User: Which surface of the target does this antibody Fv cover? The target is a bacterial sulfur relay protein of the TusE/DsrC/DsvC family.

Target: MPTISVSNTRINVDDEGYLIDFQSWNETVARALAEREGLGELTKDRMDILQFMRDYYKRFNSFPIVQAVCKNLHQSKDCTYEQFPDPLKAWKVAGLPKPTTEVFALLRHNL

Starting design: VH: QVQLQQSGPRLVRPSQTLSLTCAISGDSITSEYYRWNWIRQSPSRGLEWLGYTFSRDSWGNDYAVSVKSRITVNPDTSRNQFTLQLNSVTPEDTALYYCARENPLLGFAYWGQGTLVTVSS VL: QSALTQPASVSGSPGQSITISCTGTSSDVEEDFDVSWYQQHPDKAPKVLLYYKGRRPSGVSSRFSGSKSGNTASLTISGLQAEDQADYHCSSLINSRGSVFGGGTKLTVL

The predicted pose of the binder on its target:
Amino acid sequence: MPTISVSNTRINVDDEGYLIDFQSWNETVARALAEREGLGELTKDRMDILQFMRDYYKRFNSFPIVQAVCKNLHQSKDCTYEQFPDPLKAWKVAGLPKPTTEVFALLRHNL
Amino acid sequence: QVQLQQSGPRLVRPSQTLSLTCAISGDSITSEYYRWNWIRQSPSRGLEWLGYTFSRDSWGNDYAVSVKSRITVNPDTSRNQFTLQLNSVTPEDTALYYCARENPLLGFAYWGQGTLVTVSS
Amino acid sequence: QSALTQPASVSGSPGQSITISCTGTSSDVEEDFDVSWYQQHPDKAPKVLLYYKGRRPSGVSSRFSGSKSGNTASLTISGLQAEDQADYHCSSLINSRGSVFGGGTKLTVL
């Protein structure tokens, strides 16, 4: 099982880079996942998006609609694309479960 | 501007069904963005969330445990409205009933005007 | 679902600051505890004051601020004014698919 080591922290991901333990996610884990995905710095704006996506998932038991993220964070209407040009990477870095086929379609449709 | 306009009877007899309607203007009930809620308020229990309906590829619902066996919240897309039906009411269901649009993680941003429903014989 | 506990009433004088608490039960996961706050004047529907992580909607005075410690959230109203006399409610924001409201707090401005 692959692991990620950041500041002496080991994190379990599956073969596709999805975090295995949803509850283990925190800012340190997020930065490790971002490094694995080849993303740059997790700025405040980026971290706010990731945290919102996780809190949305916890509350609504479903995957966030991209436009809802930006509007509620008072960022530009294209904030998700601007901060994360590949929305699947944002998804992985947020530590969300691997999307189903239906969720993949929703992600592409809302982009 | 988004507005929620409520309608329905103000007096219901015990054991009957309470039915209320919330008409939406300035927005669409089919928006996958929002959840459409019913909330009631009484002096003894304060604000009490009852349930919602929402559209995400298909229609879904969730209800408060306290009323789950008696409640239905239904959309009506042709009239851009949603309804509350609460079966087998008792005087303890007397309350001011509100509909509300829930924005993600903002909570209840828009409320109807409220409908005071009295349950008595 | 979790219960939220608020004081039944608080009071303050114009110009003072007051704080209203909203406490979840021990069954709430503390990292996920957050609430929205509502102001309700007599015969009016509630109006959202604070939401997710203490954010304020446009048009809400900066005199209203929020904080949280563990499973207790707090609404602080600084520079108390007569028009702040109202009922104040908290509601769960993250931990469940539905909502739980606190019992409400009546604020009296003396």
């Amino acid at each position: 099982m692959p692991t990620i080591s950041v500041s002496n922290t080991r994190i379990n991901v599956d073969d596709e880079g999805y975090l295995i333990d949803f509850q283990s996610w925190n800012e340190t884990v997020a930065r490790a996942l971002a490094e694995r995905e080849g993303l740059g710095e997790l700025t405040k704006d980026r971290m706010d998006i990731l945290q919102f996506m996780r809190d949305y998932y916890k509350r609504f038991n479903s995957f966030p609609i991209v436009q809802a993220v930006c509007k509620n964070l008072h960022q530009s209407k294209d904030c998700t694309y601007e901060q994360f040009p590949d929305p699947l990477k944002a998804w992985k870095v947020a530590g969300l479960p691997k999307p189903t086929t239906e969720v993949f379609a929703l992600l592409r449709h809302n982009l | 501007q988004v507005q929620l306009q409520q309608s329905g009877p103000r007096l219901v007899r015990p054991s009957q069904t309470l039915s209320l309607t919330c008409a939406i203007s300035g927005d669409s009930i089919t928006s996958e963005y929002y959840r459409w809620n019913w909330i009631r308020q009484s002096p003894s229990r304060g604000l009490e969330w009852l349930g919602y309906t929402f559209s995400r590829d298909s229609w879904g619902n969730d209800y408060a445990v306290s009323v789950k066996s008696r409640i239905t919240v239904n959309p009506d897309t042709s009239r851009n409205q949603f309804t509350l039906q609460l079966n087998s009411v008792t005087p303890e269901d007397t309350a001011l009933y509100y509909c509300a649009r829930e924005n993600p993680l903002l909570g209840f941003a828009y409320w109807g005007q409220g409908t005071l429903v009295t349950v008595s014989s | 679902q979790s219960a939220l506990t608020q004081p039944a009433s608080v009071s303050g004088s114009p110009g003072q600051s007051i704080t209203i608490s909203c406490t979840g039960t021990s069954s709430d996961v503390e990292e996920d505890f957050d609430v929205s706050w509502y102001q309700q004047h007599p015969d009016k529907a509630p109006k959202v004051l604070l939401y997710y992580k203490g954010r304020r909607p446009s048009g809400v005075s900066s005199r209203f601020s929020g904080s949280k410690s563990g499973n207790t959230a707090s609404l602080t109203i600084s520079g108390l004014q007569a028009e702040d006399q109202a009922d104040y409610h908290c509601s769960s924001l993250i931990n469940s698919r539905g909502s739980v409201f606190g019992g409400g707090t009546k604020l009296t401005v003396l």

Advisor: It covers a largely helical patch, where target F52, Y56, F60, I65 and A68 offer nonpolar surface beside the charged D55, K58 and R59. Numbering is sequential along each chain and follows no antibody scheme. The structures and the changes in binding all come from a computational model, and none is measured.

User: With the starting design as the template, what does heavy-chain R56H do?

Advisor: This CDR-H2 arginine hydrogen-bonds to target Y56, S62 and the F63 backbone, and rests against I65. The swap is predicted to bind worse, so the template stays. No reliable pose emerges for the variant, which leaves the cause open.

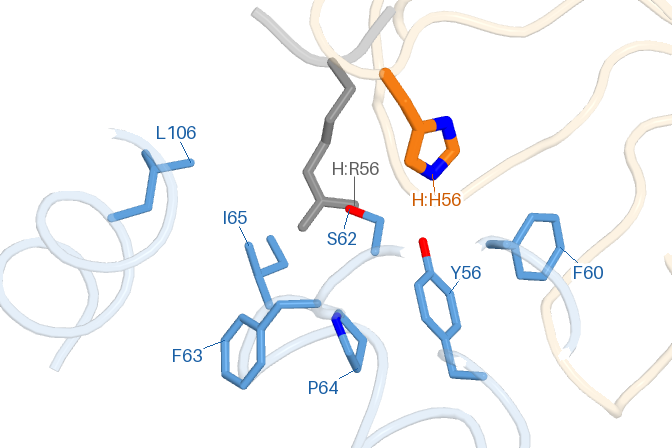
Heavy-chain R56H is shown near target Y56, S62, F63 and I65, with the old side chain gray, the new one orange and target residues blue. Throughout, dashed lines are the polar contacts of just the one model drawn; the description keeps to bonds found in a majority of the models.

User: What about heavy-chain N103F with light-chain K53R/R55F?

Advisor: The asparagine, in CDR-H3, has no stable contact. In CDR-L2, the lysine only grazes target Q51 and D55, and the arginine brushes N72 and L73. This design comes out far ahead in the prediction and becomes the template.

In a shifted pose, heavy-chain F103 settles among target F52, Y56, A68, V69 and N72. Light-chain R53 meets target Q51 and forms a salt bridge with D55, while light-chain F55 lies against target D48 and L73. Heavy-chain Y34 and R101 also gain hydrogen bonds to target N72. Covering nonpolar surface and pairing charges probably both help, but no single swap can take the credit.

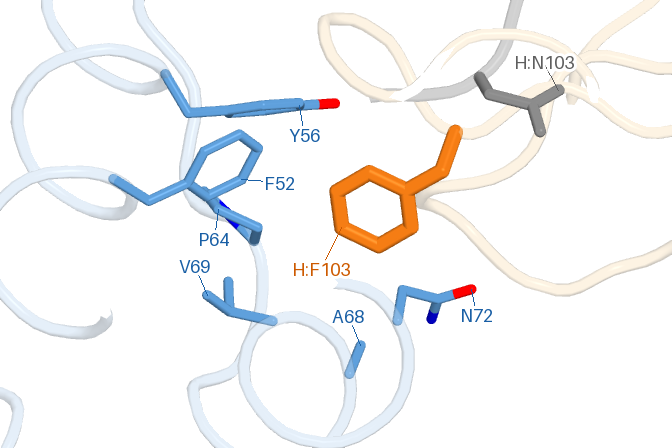
Heavy-chain N103F is shown among target F52, Y56, A68, V69 and N72.

User: How does light-chain D34Y fare?

Advisor: The CDR-L1 aspartate makes no lasting contact with the target. With tyrosine, the design is predicted to bind better, and the swap is kept. The new side chain lies against target D55 and hydrogen-bonds to it. A longer, neutral donor likely suits that acidic neighbor better than another negative charge.

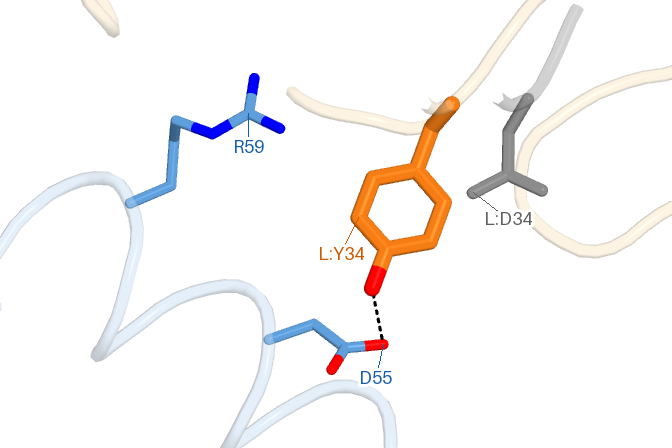
Light-chain D34Y is shown beside target D55 and R59.

User: And light-chain Y34N at that same position?

Advisor: The template's tyrosine touches target D55 and donates a hydrogen bond to it. Asparagine comes out behind in the prediction, so tyrosine stays. The amide finds no stable partner, which suggests that being neutral and polar is not enough without tyrosine's reach.

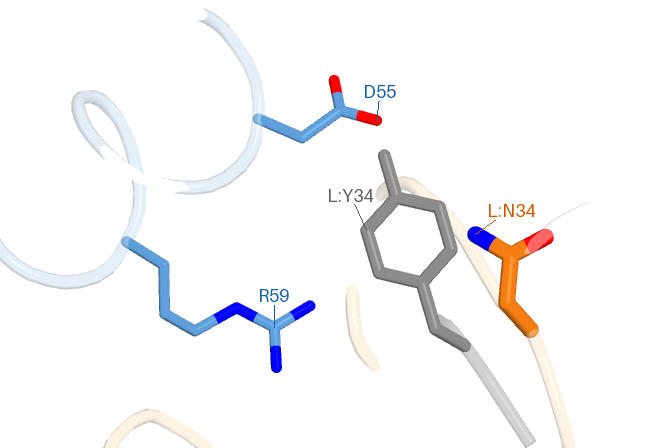
Light-chain Y34N is shown beside target D55 and R59.

User: What happens with heavy-chain R56P?

Advisor: In this template, the arginine bonds to the backbone of target F63 and touches target L106. Predicted binding is about the same, and the swap is not adopted. Proline holds no steady contact, so the contacts don't explain why the loss is tolerated.

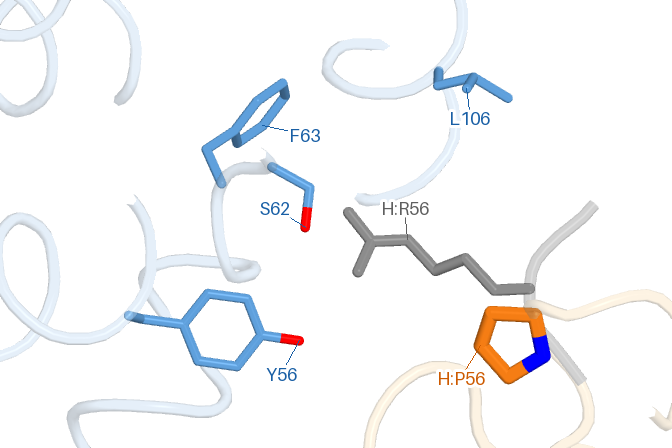
Heavy-chain R56P is shown with target Y56, S62, F63 and L106.

User: What does light-chain S96D change?

Advisor: This CDR-L3 serine sits against target F60. The design comes out about level in the prediction, leaving the template unchanged. Aspartate keeps that contact and adds a salt bridge to target R59. The cost of stripping water from the charges may cancel their attraction.

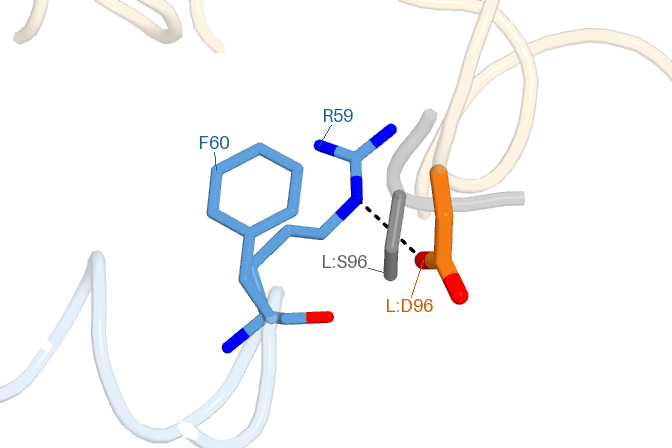
Light-chain S96D is shown next to target R59 and F60.

User: How about heavy-chain F103Y?

Advisor: The phenylalanine nestles among target F52, A68, V69 and N72. Tyrosine is predicted to bind far worse and is dropped. It contacts target F52, Y56 and V69 and bonds to the I65 backbone, but heavy-chain Y34 and R101 lose their hydrogen bonds to target N72. Accommodating the hydroxyl seems to move the ring and disturb its neighbors.

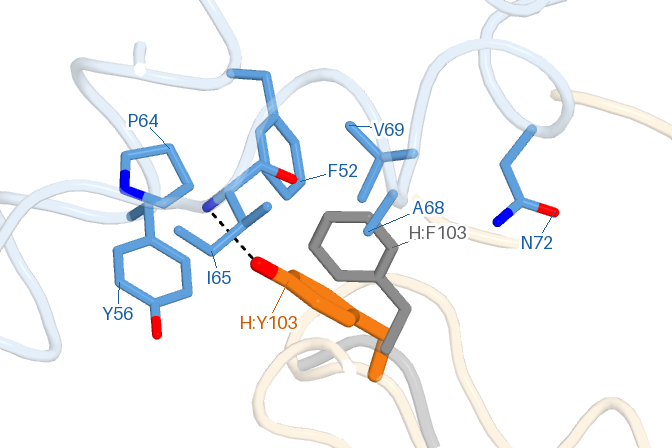
Heavy-chain F103Y is shown among target F52, Y56, I65, V69 and N72.

User: And light-chain R53Q?

Advisor: The arginine leans on target Q51 and pairs with the charge of D55. Glutamine comes out far behind in the prediction, so arginine remains. There is no trustworthy pose to inspect, but a neutral amide cannot form that salt bridge, which is a plausible cause.

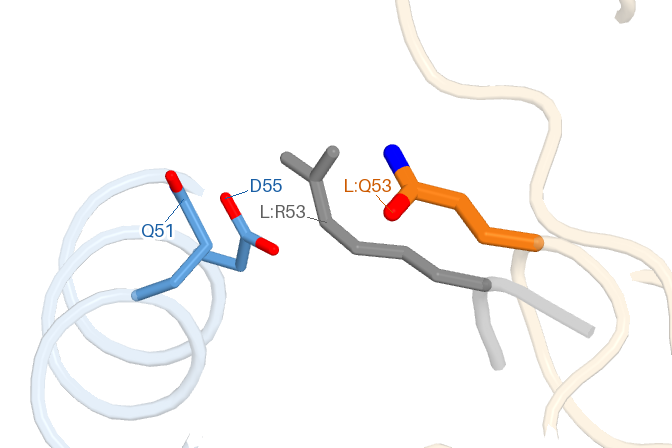
Light-chain R53Q is overlaid on the template's pose beside target Q51 and D55.

User: What comes of heavy-chain F103S with light-chain E30R/S96K?

Advisor: The phenylalanine contacts target F52, A68, V69 and N72, the CDR-L1 glutamate forms a salt bridge with target R59, and the serine touches target F60. The combination is predicted to bind far worse and is discarded. Its pose is uncertain. Losing the ring and placing two positive charges near target R59 could each hurt, but their effects cannot be separated.

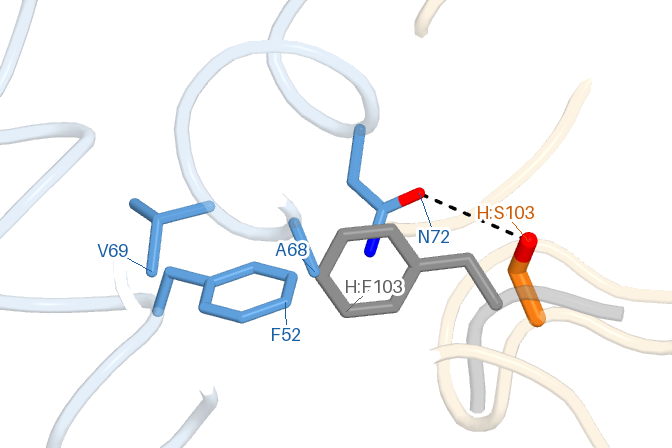
Heavy-chain F103S is shown with target F52, A68, V69 and N72.

User: What about light-chain F55H/L93Q/S96Y?

Advisor: The phenylalanine covers target D48, L73 and H74. In CDR-L3, the leucine touches target R59 and F60, and the serine also meets F60. This design falls far behind in the prediction, and the template stands. No dependable pose results. Making two nonpolar contacts more polar may be costly, though the bulky tyrosine could also interfere.

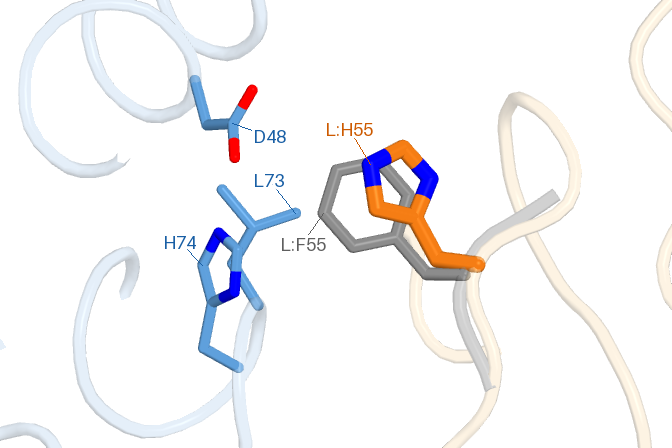
Light-chain F55H is overlaid on the template's pose near target D48, L73 and H74.

User: How does heavy-chain Y33A do?

Advisor: This CDR-H1 tyrosine rests on target I65 and A68. Alanine is predicted to bind better, and this design becomes the template. The methyl group still touches target I65, and heavy-chain D57 gains a contact with target L106. Perhaps the smaller residue lets the neighboring loops sit more comfortably.

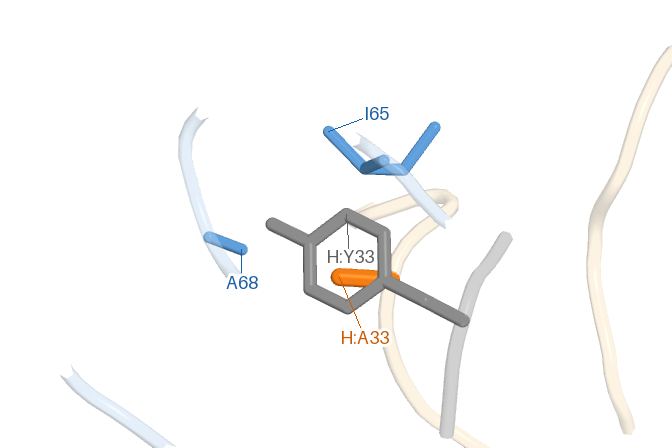
Heavy-chain Y33A is shown beside target I65 and A68.

User: And heavy-chain A33D?

Advisor: The alanine touches just target I65. Aspartate comes out far behind in the prediction, so alanine is retained. The acid keeps that contact and bonds to the I65 backbone, but heavy-chain Y34 loses target N72 and heavy-chain D57 loses target L106. A charge beside nonpolar surface, together with those losses, may outweigh the new bond.

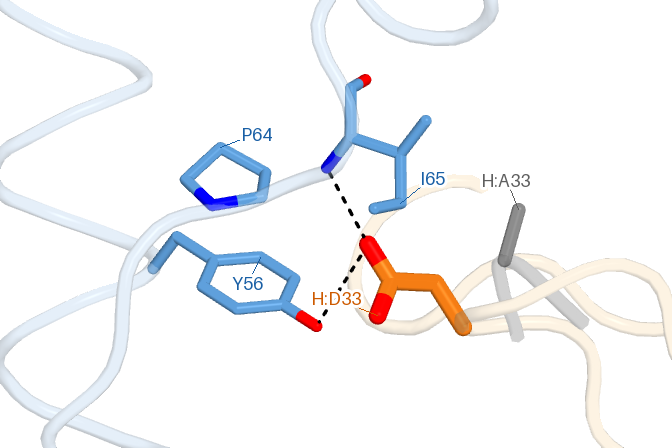
Heavy-chain A33D is shown near target Y56, P64 and I65, with the template overlaid on the new pose.

User: What does light-chain L93Y do?

Advisor: The leucine lies against target R59 and F60. The tyrosine design is predicted to bind far worse and is set aside. It cannot be placed reliably, so crowding by the larger, rigid ring is only a guess.

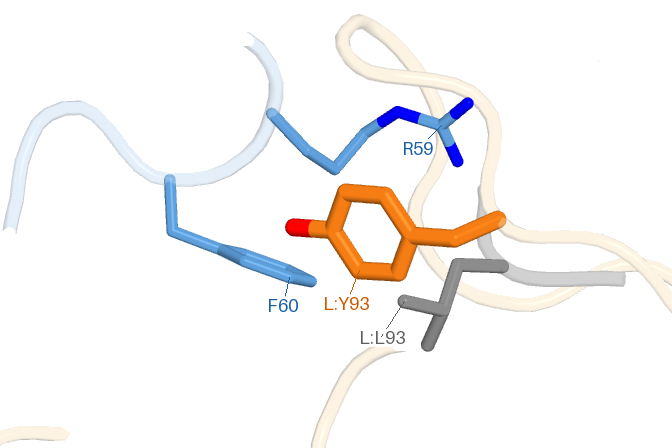
Light-chain L93Y is shown with target R59 and F60.

User: What about light-chain P57A?

Advisor: This CDR-L2 proline touches target Q75. Alanine comes out behind in the prediction and is not kept. It has no stable contact, and heavy-chain Y34 and D57 lose their hold on target N72 and L106, although light-chain Y51 and R56 pick up target N72 and H74. Proline's rigidity may help position the loop.

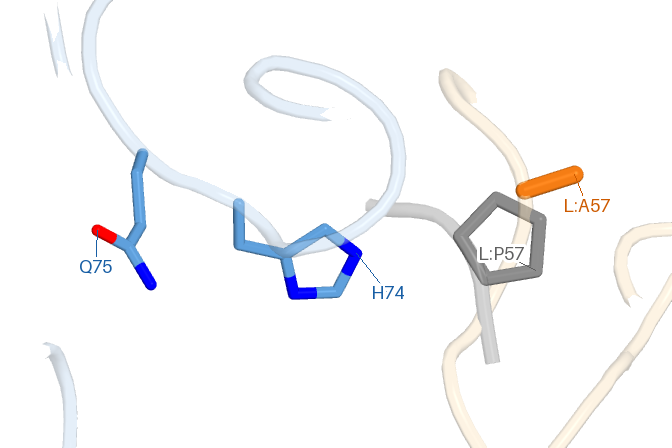
Light-chain P57A is shown beside target H74 and Q75.

User: How does heavy-chain R56A fare?

Advisor: The arginine now lies against target F63 and bonds to its backbone. With alanine, the design is predicted to bind far worse, so the template holds. Alanine makes no lasting contact, and heavy-chain E32 and D57 lose target I65 and L106. In this template, arginine may steady that edge of the interface.

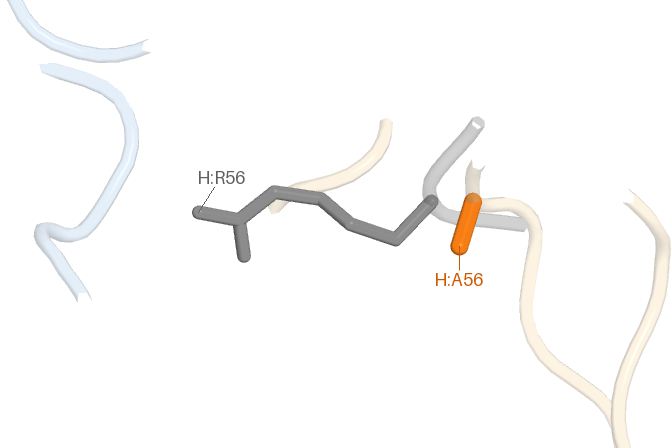
Heavy-chain R56A is shown with the template overlaid on the new pose and no target residue near enough to draw.

User: What happens with heavy-chain A33D/L106F and light-chain P57A together?

Advisor: The alanine touches target I65, the CDR-H3 leucine meets target F52, N72 and L73, and the proline touches target Q75. The design comes out roughly even in the prediction and is not adopted.

Aspartate contacts target P64 and I65 and bonds to the latter's backbone, phenylalanine keeps leucine's partners, and light-chain A57 has no steady partner. Since the other two swaps are each predicted to bind worse alone, heavy-chain L106F may compensate by filling the space more fully, but its effect by itself is unknown.

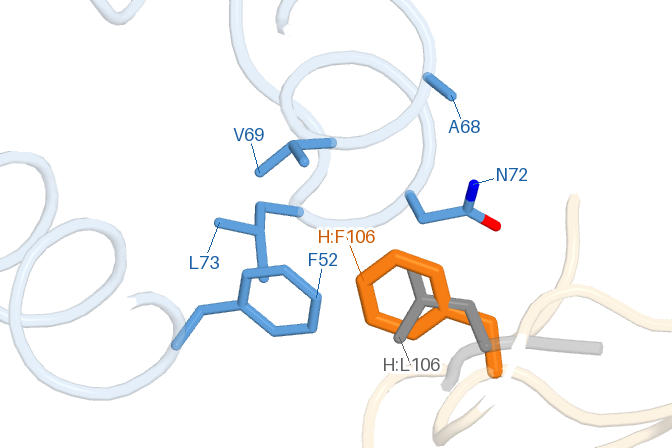
Heavy-chain L106F is shown among target F52, A68, V69, N72 and L73.

User: And heavy-chain R56P on the current template?

Advisor: The arginine touches target F63 and hydrogen-bonds to its backbone. Here proline is predicted to bind worse, so arginine stays. Proline lacks a stable contact and the pose shifts, with heavy-chain E32 and A33 leaving target I65 for A68 and P64. The same swap is neutral before heavy-chain Y33A, suggesting that the binder depends more on this arginine once the tyrosine is gone.

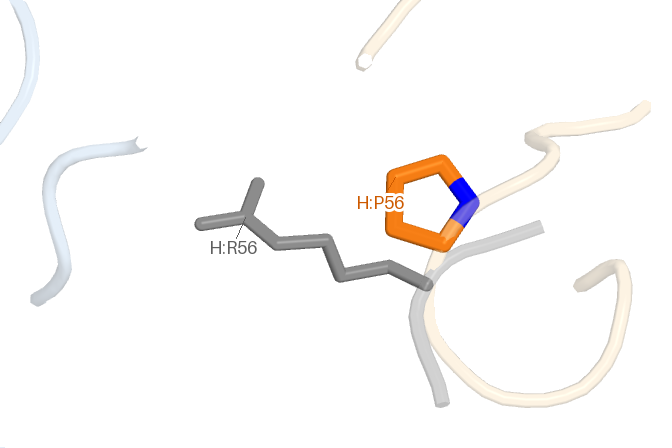
Heavy-chain R56P is shown with the template overlaid on the new pose and no target residue within drawing range.

User: Which design is best overall?

Advisor: The one carrying heavy-chain Y33A/N103F and light-chain D34Y/K53R/R55F. It is predicted to bind far better than the start, with a confidently modelled interface.

Its sequence: VH: QVQLQQSGPRLVRPSQTLSLTCAISGDSITSEAYRWNWIRQSPSRGLEWLGYTFSRDSWGNDYAVSVKSRITVNPDTSRNQFTLQLNSVTPEDTALYYCAREFPLLGFAYWGQGTLVTVSS VL: QSALTQPASVSGSPGQSITISCTGTSSDVEEDFYVSWYQQHPDKAPKVLLYYRGFRPSGVSSRFSGSKSGNTASLTISGLQAEDQADYHCSSLINSRGSVFGGGTKLTVL

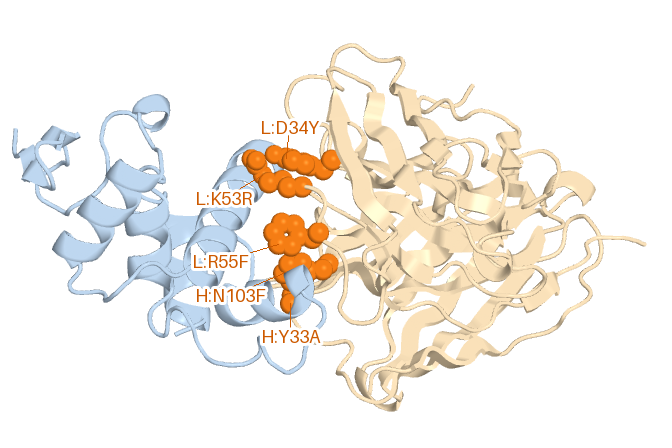
The final complex is shown with the target pale blue, the binder pale orange and the side chains that differ from the start as orange spheres.

User: What does this target want from a binder?

Advisor: The predictions favor a nonpolar center, with heavy-chain F103, P104, L105 and L106 covering target F52, Y56, F60, A68, V69 and L73. Around it they favor polar partners with reach: light-chain Y34, Y52 and R53 for target D55, heavy-chain Y34 and R101 for target N72, and heavy-chain R56 for the backbone of target F63. At the edges, they favor a small, uncharged residue at heavy-chain 33 and the nonpolar light-chain F55, P57 and L93. Several of these roles rest on contacts or combined swaps alone.

They disfavor a hydroxyl on heavy-chain F103, tyrosine at light-chain 93, an acid introduced alone at heavy-chain 33, and shorter amides facing target D55. An added hydrogen bond or salt bridge does not guarantee better predicted binding, especially when existing bonds to target N72 are lost in exchange.